Fitting an antibody Fv to a STAS domain-containing protein

An arginine projects from a loop of the target, a STAS domain-containing protein, and meets three aromatic residues of the starting antibody. Around it lie further basic residues, several acidic ones, a phenylalanine and a tryptophan. Every structure and effect described here is computed, and no binding has been measured.

The target sequence is: MSIEKDEFGEIIAIETNEYQIVRDFTNATISLQGKLRLKSVKEYNPIVEMFDQLIDQEPPVVMLNLRDLRFINSSGINVLSKFLLKVQRKNASQLTVQVSEQYAWQKKVLKSLKRIMPELQLEWDNGA

The starting Fv is: VH: DVQLKQSGPGLVQPSQSLSITCTVSGFSLTSYDVHWVRQSPGKGLEWLGVIVRSGGTNYNAAFISRLTISKDNSKSQVFFKMNSLQANDTGIYYCGREGGDSALAYWGQGTSVTVSS VL: DIQMTQTTSSLSASLGDRVTISCRASQDIDGYLNWYQQKPDGTVKLLIYYTDNLESGVPSRFSGSGSGTDYSLTISNLEQEDIATYFCQQTYDYPFTFGGGTKLEIK

A model of the two together, with the target as the first chain:
């Protein structure tokens, strides 16, 4: 696992053989790609830190790009859910999640999240 | 069209090594994970391992001491090597391309392997 | 390792029947359950992924259901070409284990 930071110590990329997470400061986007199968809370800490750093900047729109996130376990879903709820509760940013119809887990998870967060904006990649 | 074509020998002597090449077409090995599965008369289907698109591997712990999966992206080839074969390793060995939600959407034709006594 | 159990190893049914094949996981697998068909000639095809999602090109008479530890594959209006062995597989955690299979035969 490699963690890339900027000159201010903010996490801009996390890279492993199975997943990659990249922060784009120009449009306040965090993109998750690959398979997120971490087994412990400690292993998720860098991801939580990256999310918190984005939330704290209070951008007009927070973007979470899941279009190439092919797998997520229950711990990962919990991390994503907490991030989205923090953005909603802070009420300083609009929240958009970019999703793909090719990954069935996204439909199930986002249906559940949409029930809790009705104002969640979803951007589908297949014109759906 | 997505295709996985398998090569390799069908008859192996005990304690020898098995090598199978899975040659893929219709997709890039830099974009998709490839899994290996075998089927034996006594144990049914067994997942053996995966090589992910970045080149990392995950092995079934029961095979990790004698199994190596590798690939050559430019040749569109995935390589399977298993050492120290015994009679209970007799079976059909498959490569498969991962599809949605880690399911194996496309399968090779299988390589029948017999480990002679 | 997550154990996958198909308690019915062999099932006989008539053409036109509705059949259900069960699969149980030793722990919650959060819907990461796939179904495969293996024809007598050894050909393996994906039918259903992530519990209930029909793979492209698979007839709509196949459907999946379940949650947690208990999953099912249903074939409505059984046809001759459905004679095969059916395997479930979890893809929640390594190793990605399969059920023992259910062989479907025509009476």
């Amino acid at each position: 696992m490699s963690i890339e930071k900027d000159e201010f110590g903010e996490i801009i990329a996390i890279e492993t053989n199975e997943y990659q997470i990249v922060r784009d400061f120009t449009n306040a986007t965090i993109s998750l790609q690959g398979k997120l199968r971490l087994k412990s809370v400690k292993e998720y800490n860098p991801i939580v830190e990256m999310f918190d750093q984005l939330i704290d900047q209070e951008p007009p729109v927070v973007m979470l790009n899941l279009r190439d996130l092919r797998f997520i376990n229950s711990s990962g879903i919990n991390v994503l859910s907490k991030f989205l709820l923090k953005v909603q509760r802070k009420n300083a940013s609009q929240l958009t999640v970019q999703v793909s119809e090719q990954y069935a887990w996204q439909k199930k998870v986002l249906k559940s999240l949409k029930r809790i967060m009705p104002e969640l904006q979803l951007e589908w990649d297949n014109g759906a | 069209d997505v295709q996985l074509k398998q090569s390799g020998p069908g008859l192996v002597q005990p304690s020898q090594s098995l090598s199978i090449t899975c040659t893929v077409s219709g997709f890039s090995l830099t974009s998709y994970d490839v899994h290996w599965v075998r089927q034996s008369p006594g144990k049914g289907l067994e997942w053996l391992g995966v090589i992910v698109r970045s080149g990392g591997t995950n092995y079934n712990a029961a095979f990790i001491s004698r199994l190596t999966i590798s690939k050559d992206n430019s040749k569109s080839q995935v390589f399977f090597k298993m050492n120290s074969l015994q009679a209970n390793d007799t079976g059909i060995y498959y490569c498969g391309r991962e599809g949605g939600d880690s399911a194996l959407a496309y399968w090779g034709q299988g390589t029948s392997v017999t480990v002679s006594s | 390792d997550i154990q996958m159990t198909q308690t019915t190893s062999s099932l006989s049914a008539s053409l036109g029947d509705r059949v259900t094949i069960s699969c149980r996981a030793s722990q919650d697998i959060d819907g990461y359950l796939n179904w495969y068909q293996q024809k007598p000639d050894g050909t393996v095809k994906l039918l259903i992924y992530y519990t209930d999602n029909l793979e492209s090109g698979v007839p709509s008479r196949f459907s999946g259901s379940g949650s947690g530890t208990d999953y099912s594959l249903t074939i409505s209006n059984l046809e001759q070409e459905d004679i095969a062995t059916y395997f479930c597989q979890q893809t929640y955690d390594y190793p990605f284990t399969f059920g023992g299979g259910t062989k479907l035969e025509i009476k």

HC and LC mark the antibody's heavy and light chains, each numbered sequentially. The arginine is target Arg37, and its partners are LC Tyr92, Tyr94 and Phe96. Each design is made from the best one so far, called the parent, and compared with it.

The first design changes LC Thr91 to Leu in CDR-L3, where the threonine only grazes target Arg37 and Phe71. What this produces is far weaker predicted binding, and the parent stays. Leucine makes the same marginal contacts, while elsewhere LC Asp30 gains a hydrogen bond to target Ser74 and HC Asp101 loses one to the backbone of target Trp105. The larger side chain may shift the fit, though the contacts hardly explain so large a loss.

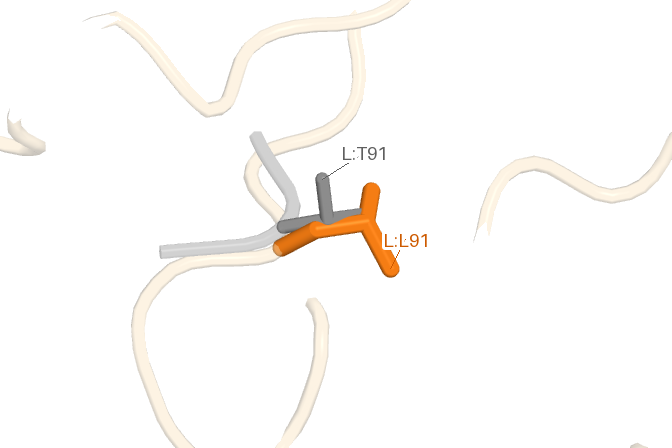
LC Thr91 to Leu, old side chain gray and new orange, with no target residue (blue in close-ups) near enough to draw. Dashes in these pictures mark polar contacts in a single prediction; the text follows the consensus of the predictions, so the two can differ.

The next design combines HC Arg53 to Val, HC Ser54 to Asn, HC Asp101 to Glu and LC Thr91 to Arg. In CDR-H2, Arg53 forms a salt bridge with target Asp68, and Ser54 hydrogen-bonds to the backbone of target Asn17. In CDR-H3, Asp101 bonds to the backbone of target Ala104 and Trp105. After these changes, the predicted affinity is much lower, and all are discarded. No reliable binding pose emerges. A lost salt bridge or a new positive charge near target Arg37 could contribute, but neither is tested alone.

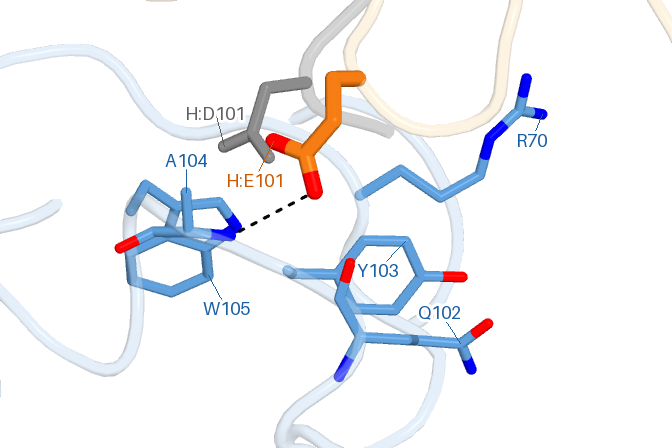
HC Asp101 to Glu, with target Arg70, Gln102, Tyr103, Ala104 and Trp105.

HC Val52 to Trp enlarges a CDR-H2 residue that lightly touches target Asn17 and Glu18. The expected effect on affinity is strongly detrimental, so valine stays. Tryptophan does lie against both residues, but the salt bridges from HC Arg53 to target Asp68 and from HC Glu98 to target Arg70 disappear, as does the hydrogen bond from HC Asn58 to target Glu18. The bulky ring probably pushes these partners apart.

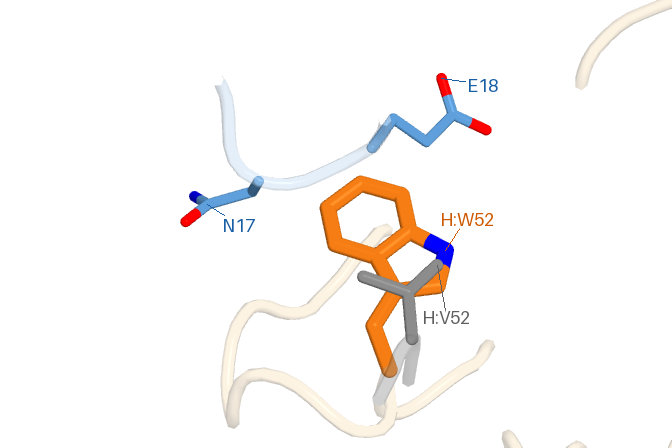
HC Val52 to Trp, beside target Asn17 and Glu18.

LC Asp30 to Glu lengthens a CDR-L1 side chain that just reaches target Ser74. The change produces tighter predicted binding, and this design becomes the parent. Glutamate rests against Ser74 and hydrogen-bonds to both its side chain and its backbone. Since the charge is unchanged, the gain likely comes from the reach of one extra methylene group.

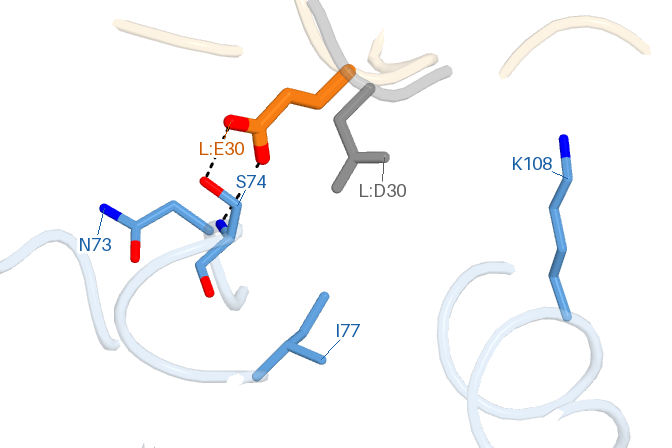
LC Asp30 to Glu, with target Asn73, Ser74, Ile77 and Lys108.

HC Ser54 to Gly removes the side chain that bonds to the backbone of target Asn17. After this change, the modelled affinity is about the same, and the parent keeps serine. Glycine makes no lasting contact, which suggests that the hydrogen bond is worth little, perhaps because water can replace it.

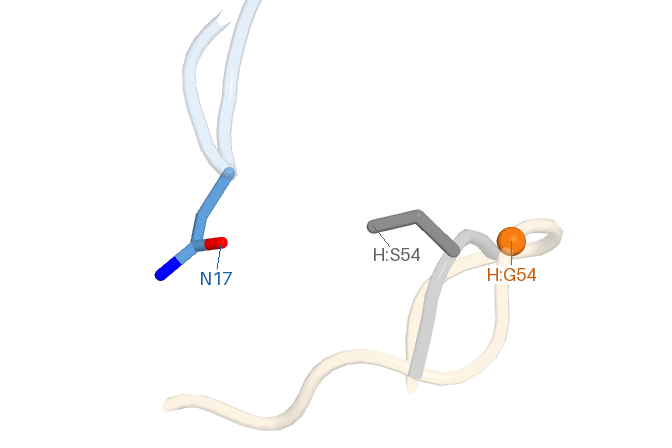
HC Ser54 to Gly, beside target Asn17.

LC Tyr32 to Trp alters a CDR-L1 residue that lies against target Phe71 and hydrogen-bonds to the backbone of target Ile72. The predicted effect on affinity is beneficial, and the change joins LC Glu30 in the parent. Tryptophan preserves both contacts and also reaches target Trp105. Its indole can donate a hydrogen bond, as the tyrosine hydroxyl can, and the broader ring probably covers more of this aromatic patch.

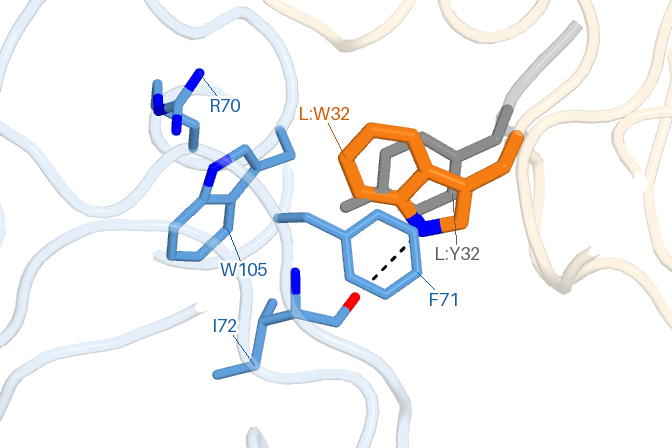
LC Tyr32 to Trp, with target Arg70, Phe71, Ile72 and Trp105.

HC Gly100 to Arg adds a long, charged side chain to CDR-H3, where glycine skims target Arg70, Gln102 and Tyr103. The result is essentially unaltered predicted binding, and the parent stands. Arginine only brushes Gln102, so the position seems to offer room without a strong partner.

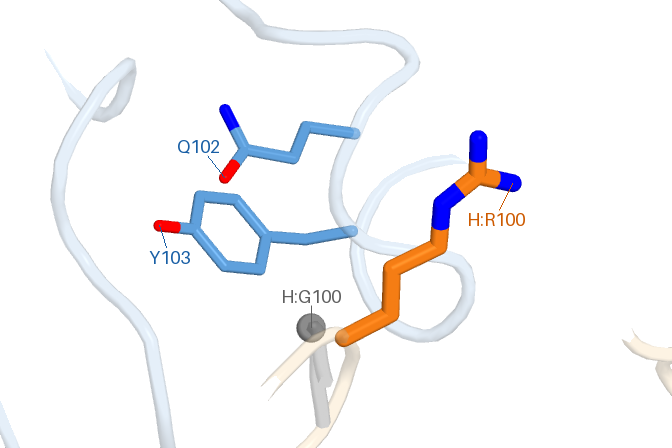
HC Gly100 to Arg, near target Gln102 and Tyr103.

HC Asp33 to Ser neutralizes a CDR-H1 residue that forms a salt bridge with target Lys35. After this change, the computed affinity is far lower, and aspartate is retained. Serine makes only faint contact with target Arg70, and hydrogen bonds from HC Ser54 to target Asn17 and from the LC Thr91 backbone to target Arg37 also vanish. The charge pair likely helps to seat the wider interface.

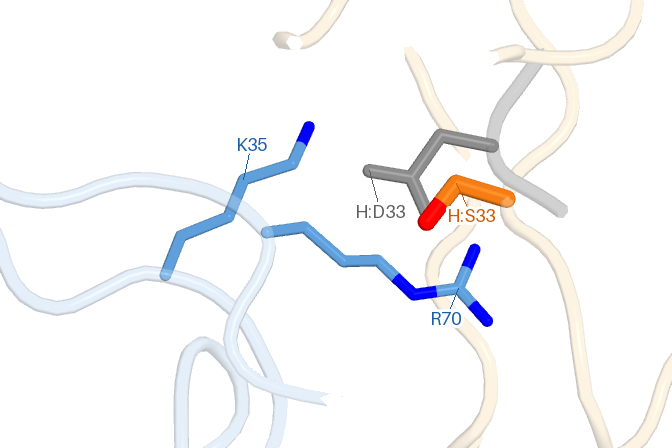
HC Asp33 to Ser, with target Lys35 and Arg70.

HC Ser102 to Gly trims a CDR-H3 residue in slight contact with target Lys35, Arg37 and Phe71. No appreciable effect on affinity is expected, and the change is set aside. Glycine still grazes Lys35, while HC Asp101 loses its hydrogen bond to the backbone of target Ala104. The serine side chain apparently contributes little.

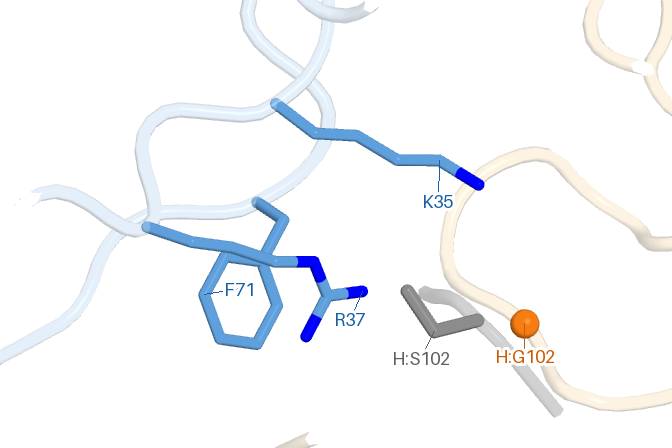
HC Ser102 to Gly, with target Lys35, Arg37 and Phe71.

HC Ser54 to Asn, now made alone, replaces the hydroxyl bonded to target Asn17 with an amide. It produces much the same predicted binding, so the parent is unchanged. Asparagine loses the bond and merely skirts target Thr16, Asn17 and Gln20. As with glycine, the bond appears dispensable.

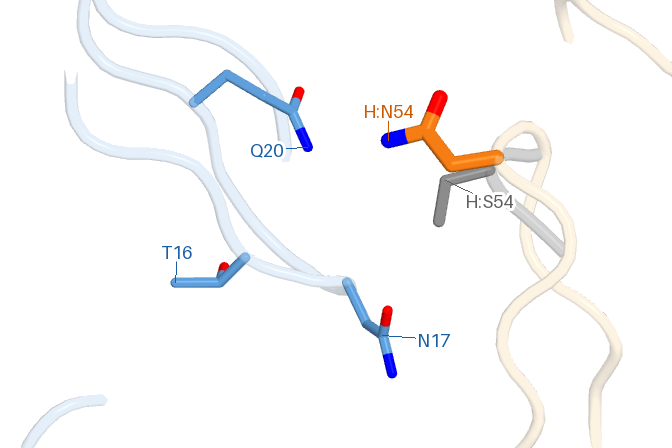
HC Ser54 to Asn, near target Thr16, Asn17 and Gln20.

Another design joins HC Arg53 to Lys, HC Gly100 to Ser, LC Asp93 to Leu and LC Phe96 to Lys. In the parent, HC Arg53 pairs with target Asp68 and HC Gly100 makes only glancing contacts. In CDR-L3, Asp93 pairs with target Lys39 and Phe96 lies against target Arg37. After these changes, the predicted affinity is far lower, and none is kept. HC Ser100 gains a hydrogen bond to the backbone of target Gln102, but both salt bridges are gone, and LC Lys96 sits close to target Lys35 and Arg37. Lost attraction and added repulsion are plausible causes, although their shares cannot be separated.

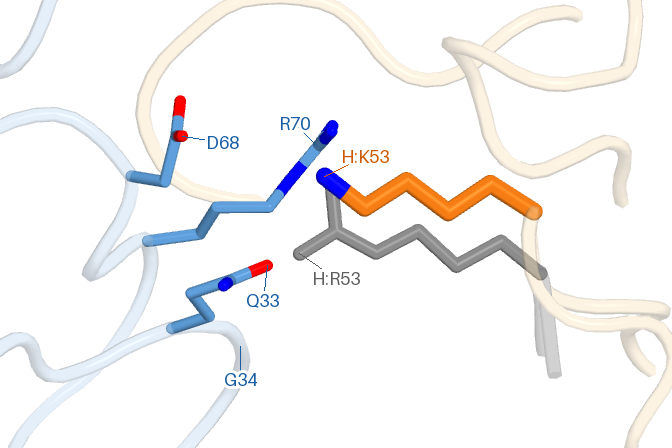
HC Arg53 to Lys, with target Gln33, Gly34, Asp68 and Arg70.

HC Glu98 to Trp puts an aromatic ring in place of a CDR-H3 carboxylate paired with target Lys35. The predicted effect on affinity is severely detrimental, and glutamate stays. The modelled complex has no dependable pose, so new contacts cannot be read. Both the missing charge and the added bulk may matter.

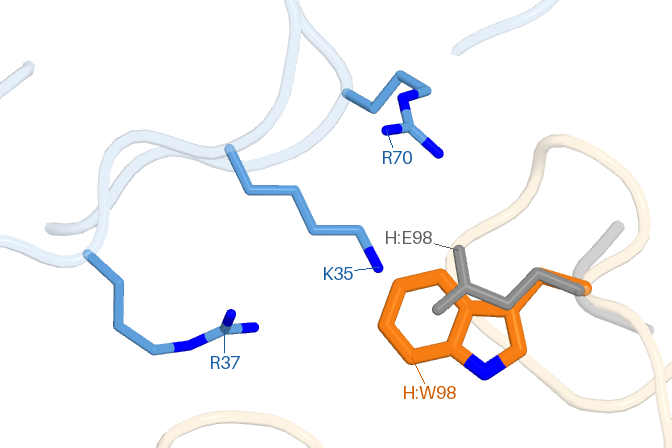
HC Glu98 to Trp, laid onto the parent's pose, with target Lys35, Arg37 and Arg70.

LC Phe96 to Ile exchanges the ring against target Arg37 for a branched aliphatic side chain. What this produces is nearly unaltered predicted binding, and the parent keeps phenylalanine. Isoleucine has no persistent contact with the target, implying that the phenyl ring's packing adds little by itself.

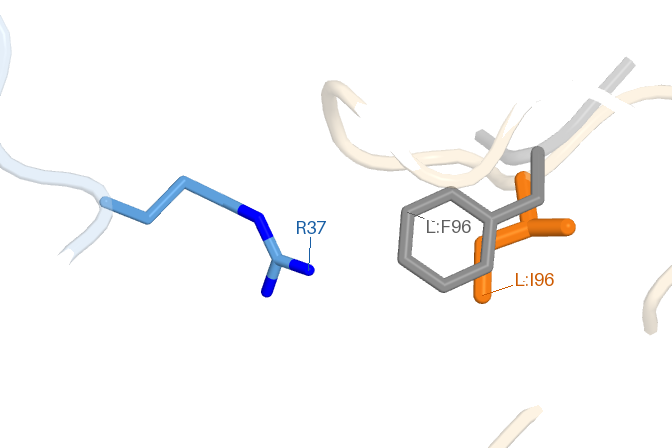
LC Phe96 to Ile, beside target Arg37.

HC Glu98 to Val substitutes a small nonpolar residue for that same partner of target Lys35. After this change, the expected affinity is lower, and glutamate again stays. Valine holds no stable contact with the target. Because a small replacement also suffers, the salt bridge itself probably matters, with tryptophan's bulk adding a further penalty.

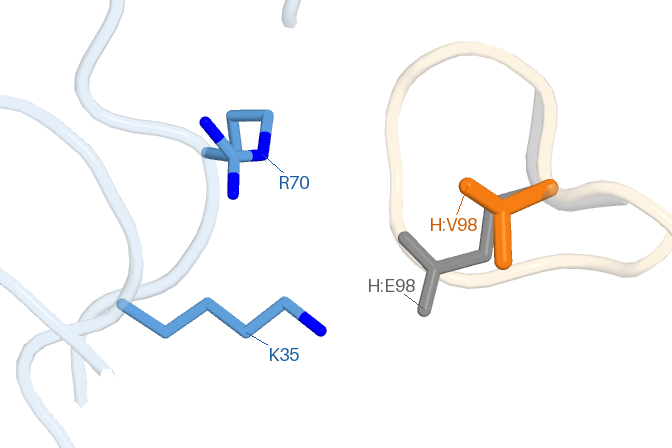
HC Glu98 to Val, with target Lys35 and Arg70.

The next design combines HC Val52 to Asn, HC Ser54 to Arg, HC Gly100 to Arg and LC Phe96 to Tyr. The old residues respectively graze target Asn17 and Glu18, bond to target Asn17, skim the region of target Gln102, and rest on target Arg37. The predicted effect on affinity is beneficial, and all four enter the parent. HC Asn52 hydrogen-bonds to the backbone of target Asn17, while HC Arg54 forms a salt bridge with target Glu15 and lies along target Gln20. HC Arg100 leans on target Gln102, and LC Tyr96 keeps the ring contact with target Arg37 while adding a hydrogen bond. Elsewhere, the HC Thr57 backbone bonds to target Asn17, LC Tyr92 meets target Asn73, and LC Asn53 leaves target Ala104. Better polar pairing is the likely reason, but no single change can take the credit, and HC Arg100 alone makes no clear difference.

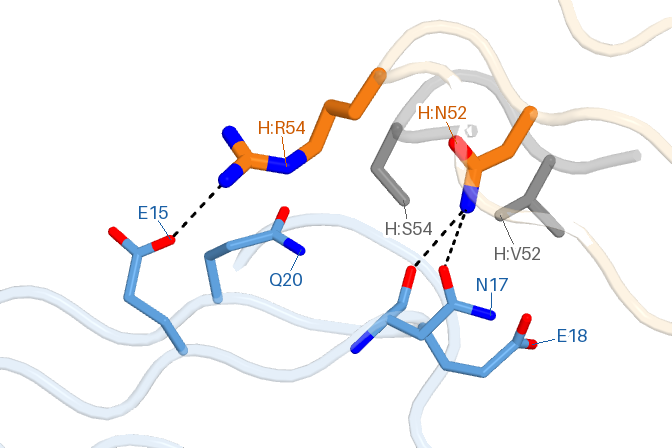
HC Ser54 to Arg and HC Val52 to Asn, with target Glu15, Asn17, Glu18 and Gln20.

LC Tyr49 to Phe removes the hydroxyl from a framework residue in light contact with target Ala104. This produces about the same predicted binding and is not adopted. Phenylalanine touches Ala104 just as lightly, so the hydroxyl seems unimportant. HC Arg100 gains hydrogen bonds to the backbone of target Glu101 and Gln102, without evident benefit.

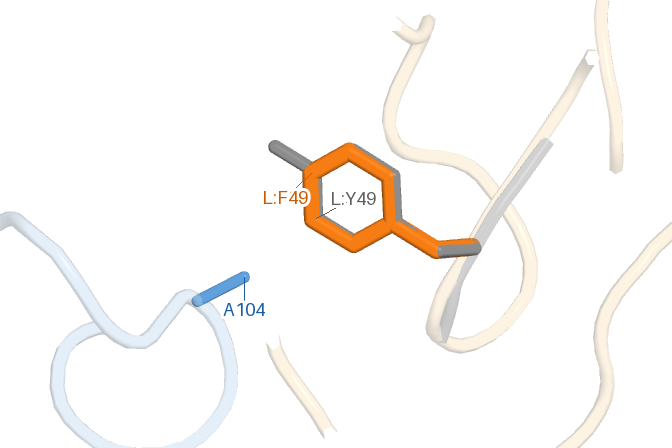
LC Tyr49 to Phe, beside target Ala104.

The best design overall carries HC Asn52, Arg54 and Arg100 together with LC Glu30, Trp32 and Tyr96. It is predicted to bind far better than the starting Fv, and its interface is modelled with confidence.

Its sequence is: VH: DVQLKQSGPGLVQPSQSLSITCTVSGFSLTSYDVHWVRQSPGKGLEWLGVINRRGGTNYNAAFISRLTISKDNSKSQVFFKMNSLQANDTGIYYCGREGRDSALAYWGQGTSVTVSS VL: DIQMTQTTSSLSASLGDRVTISCRASQDIEGWLNWYQQKPDGTVKLLIYYTDNLESGVPSRFSGSGSGTDYSLTISNLEQEDIATYFCQQTYDYPYTFGGGTKLEIK

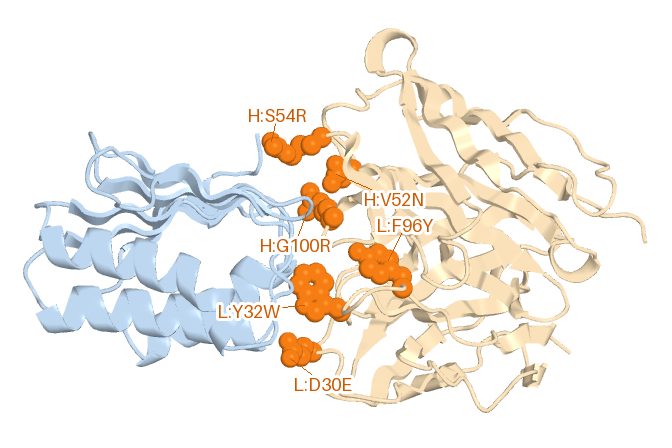
The whole final complex, with the target pale blue, the antibody pale orange and the changed side chains as orange spheres.

The predictions favor a binder that meets target Lys35 and Arg70 with carboxylates at HC 33 and HC 98. They also favor glutamate's reach at LC 30, opposite target Ser74, and a broad ring that can donate a hydrogen bond at LC 32, over target Phe71 and Trp105. Asparagine at HC 52, arginines at HC 54 and HC 100, and tyrosine at LC 96 are favored as a group. HC Arg53, HC Asp101 and LC Asp93 hold target Asp68, the backbone of target Ala104 and Trp105, and target Lys39 respectively, and seem worth keeping, though none is changed alone. HC 54, HC 100, HC 102 and LC 49 tolerate some variation. The predictions disfavor bulk at HC 52 and LC 91, loss of either acid facing target Lys35 and, less certainly, new positive charge beside target Arg37.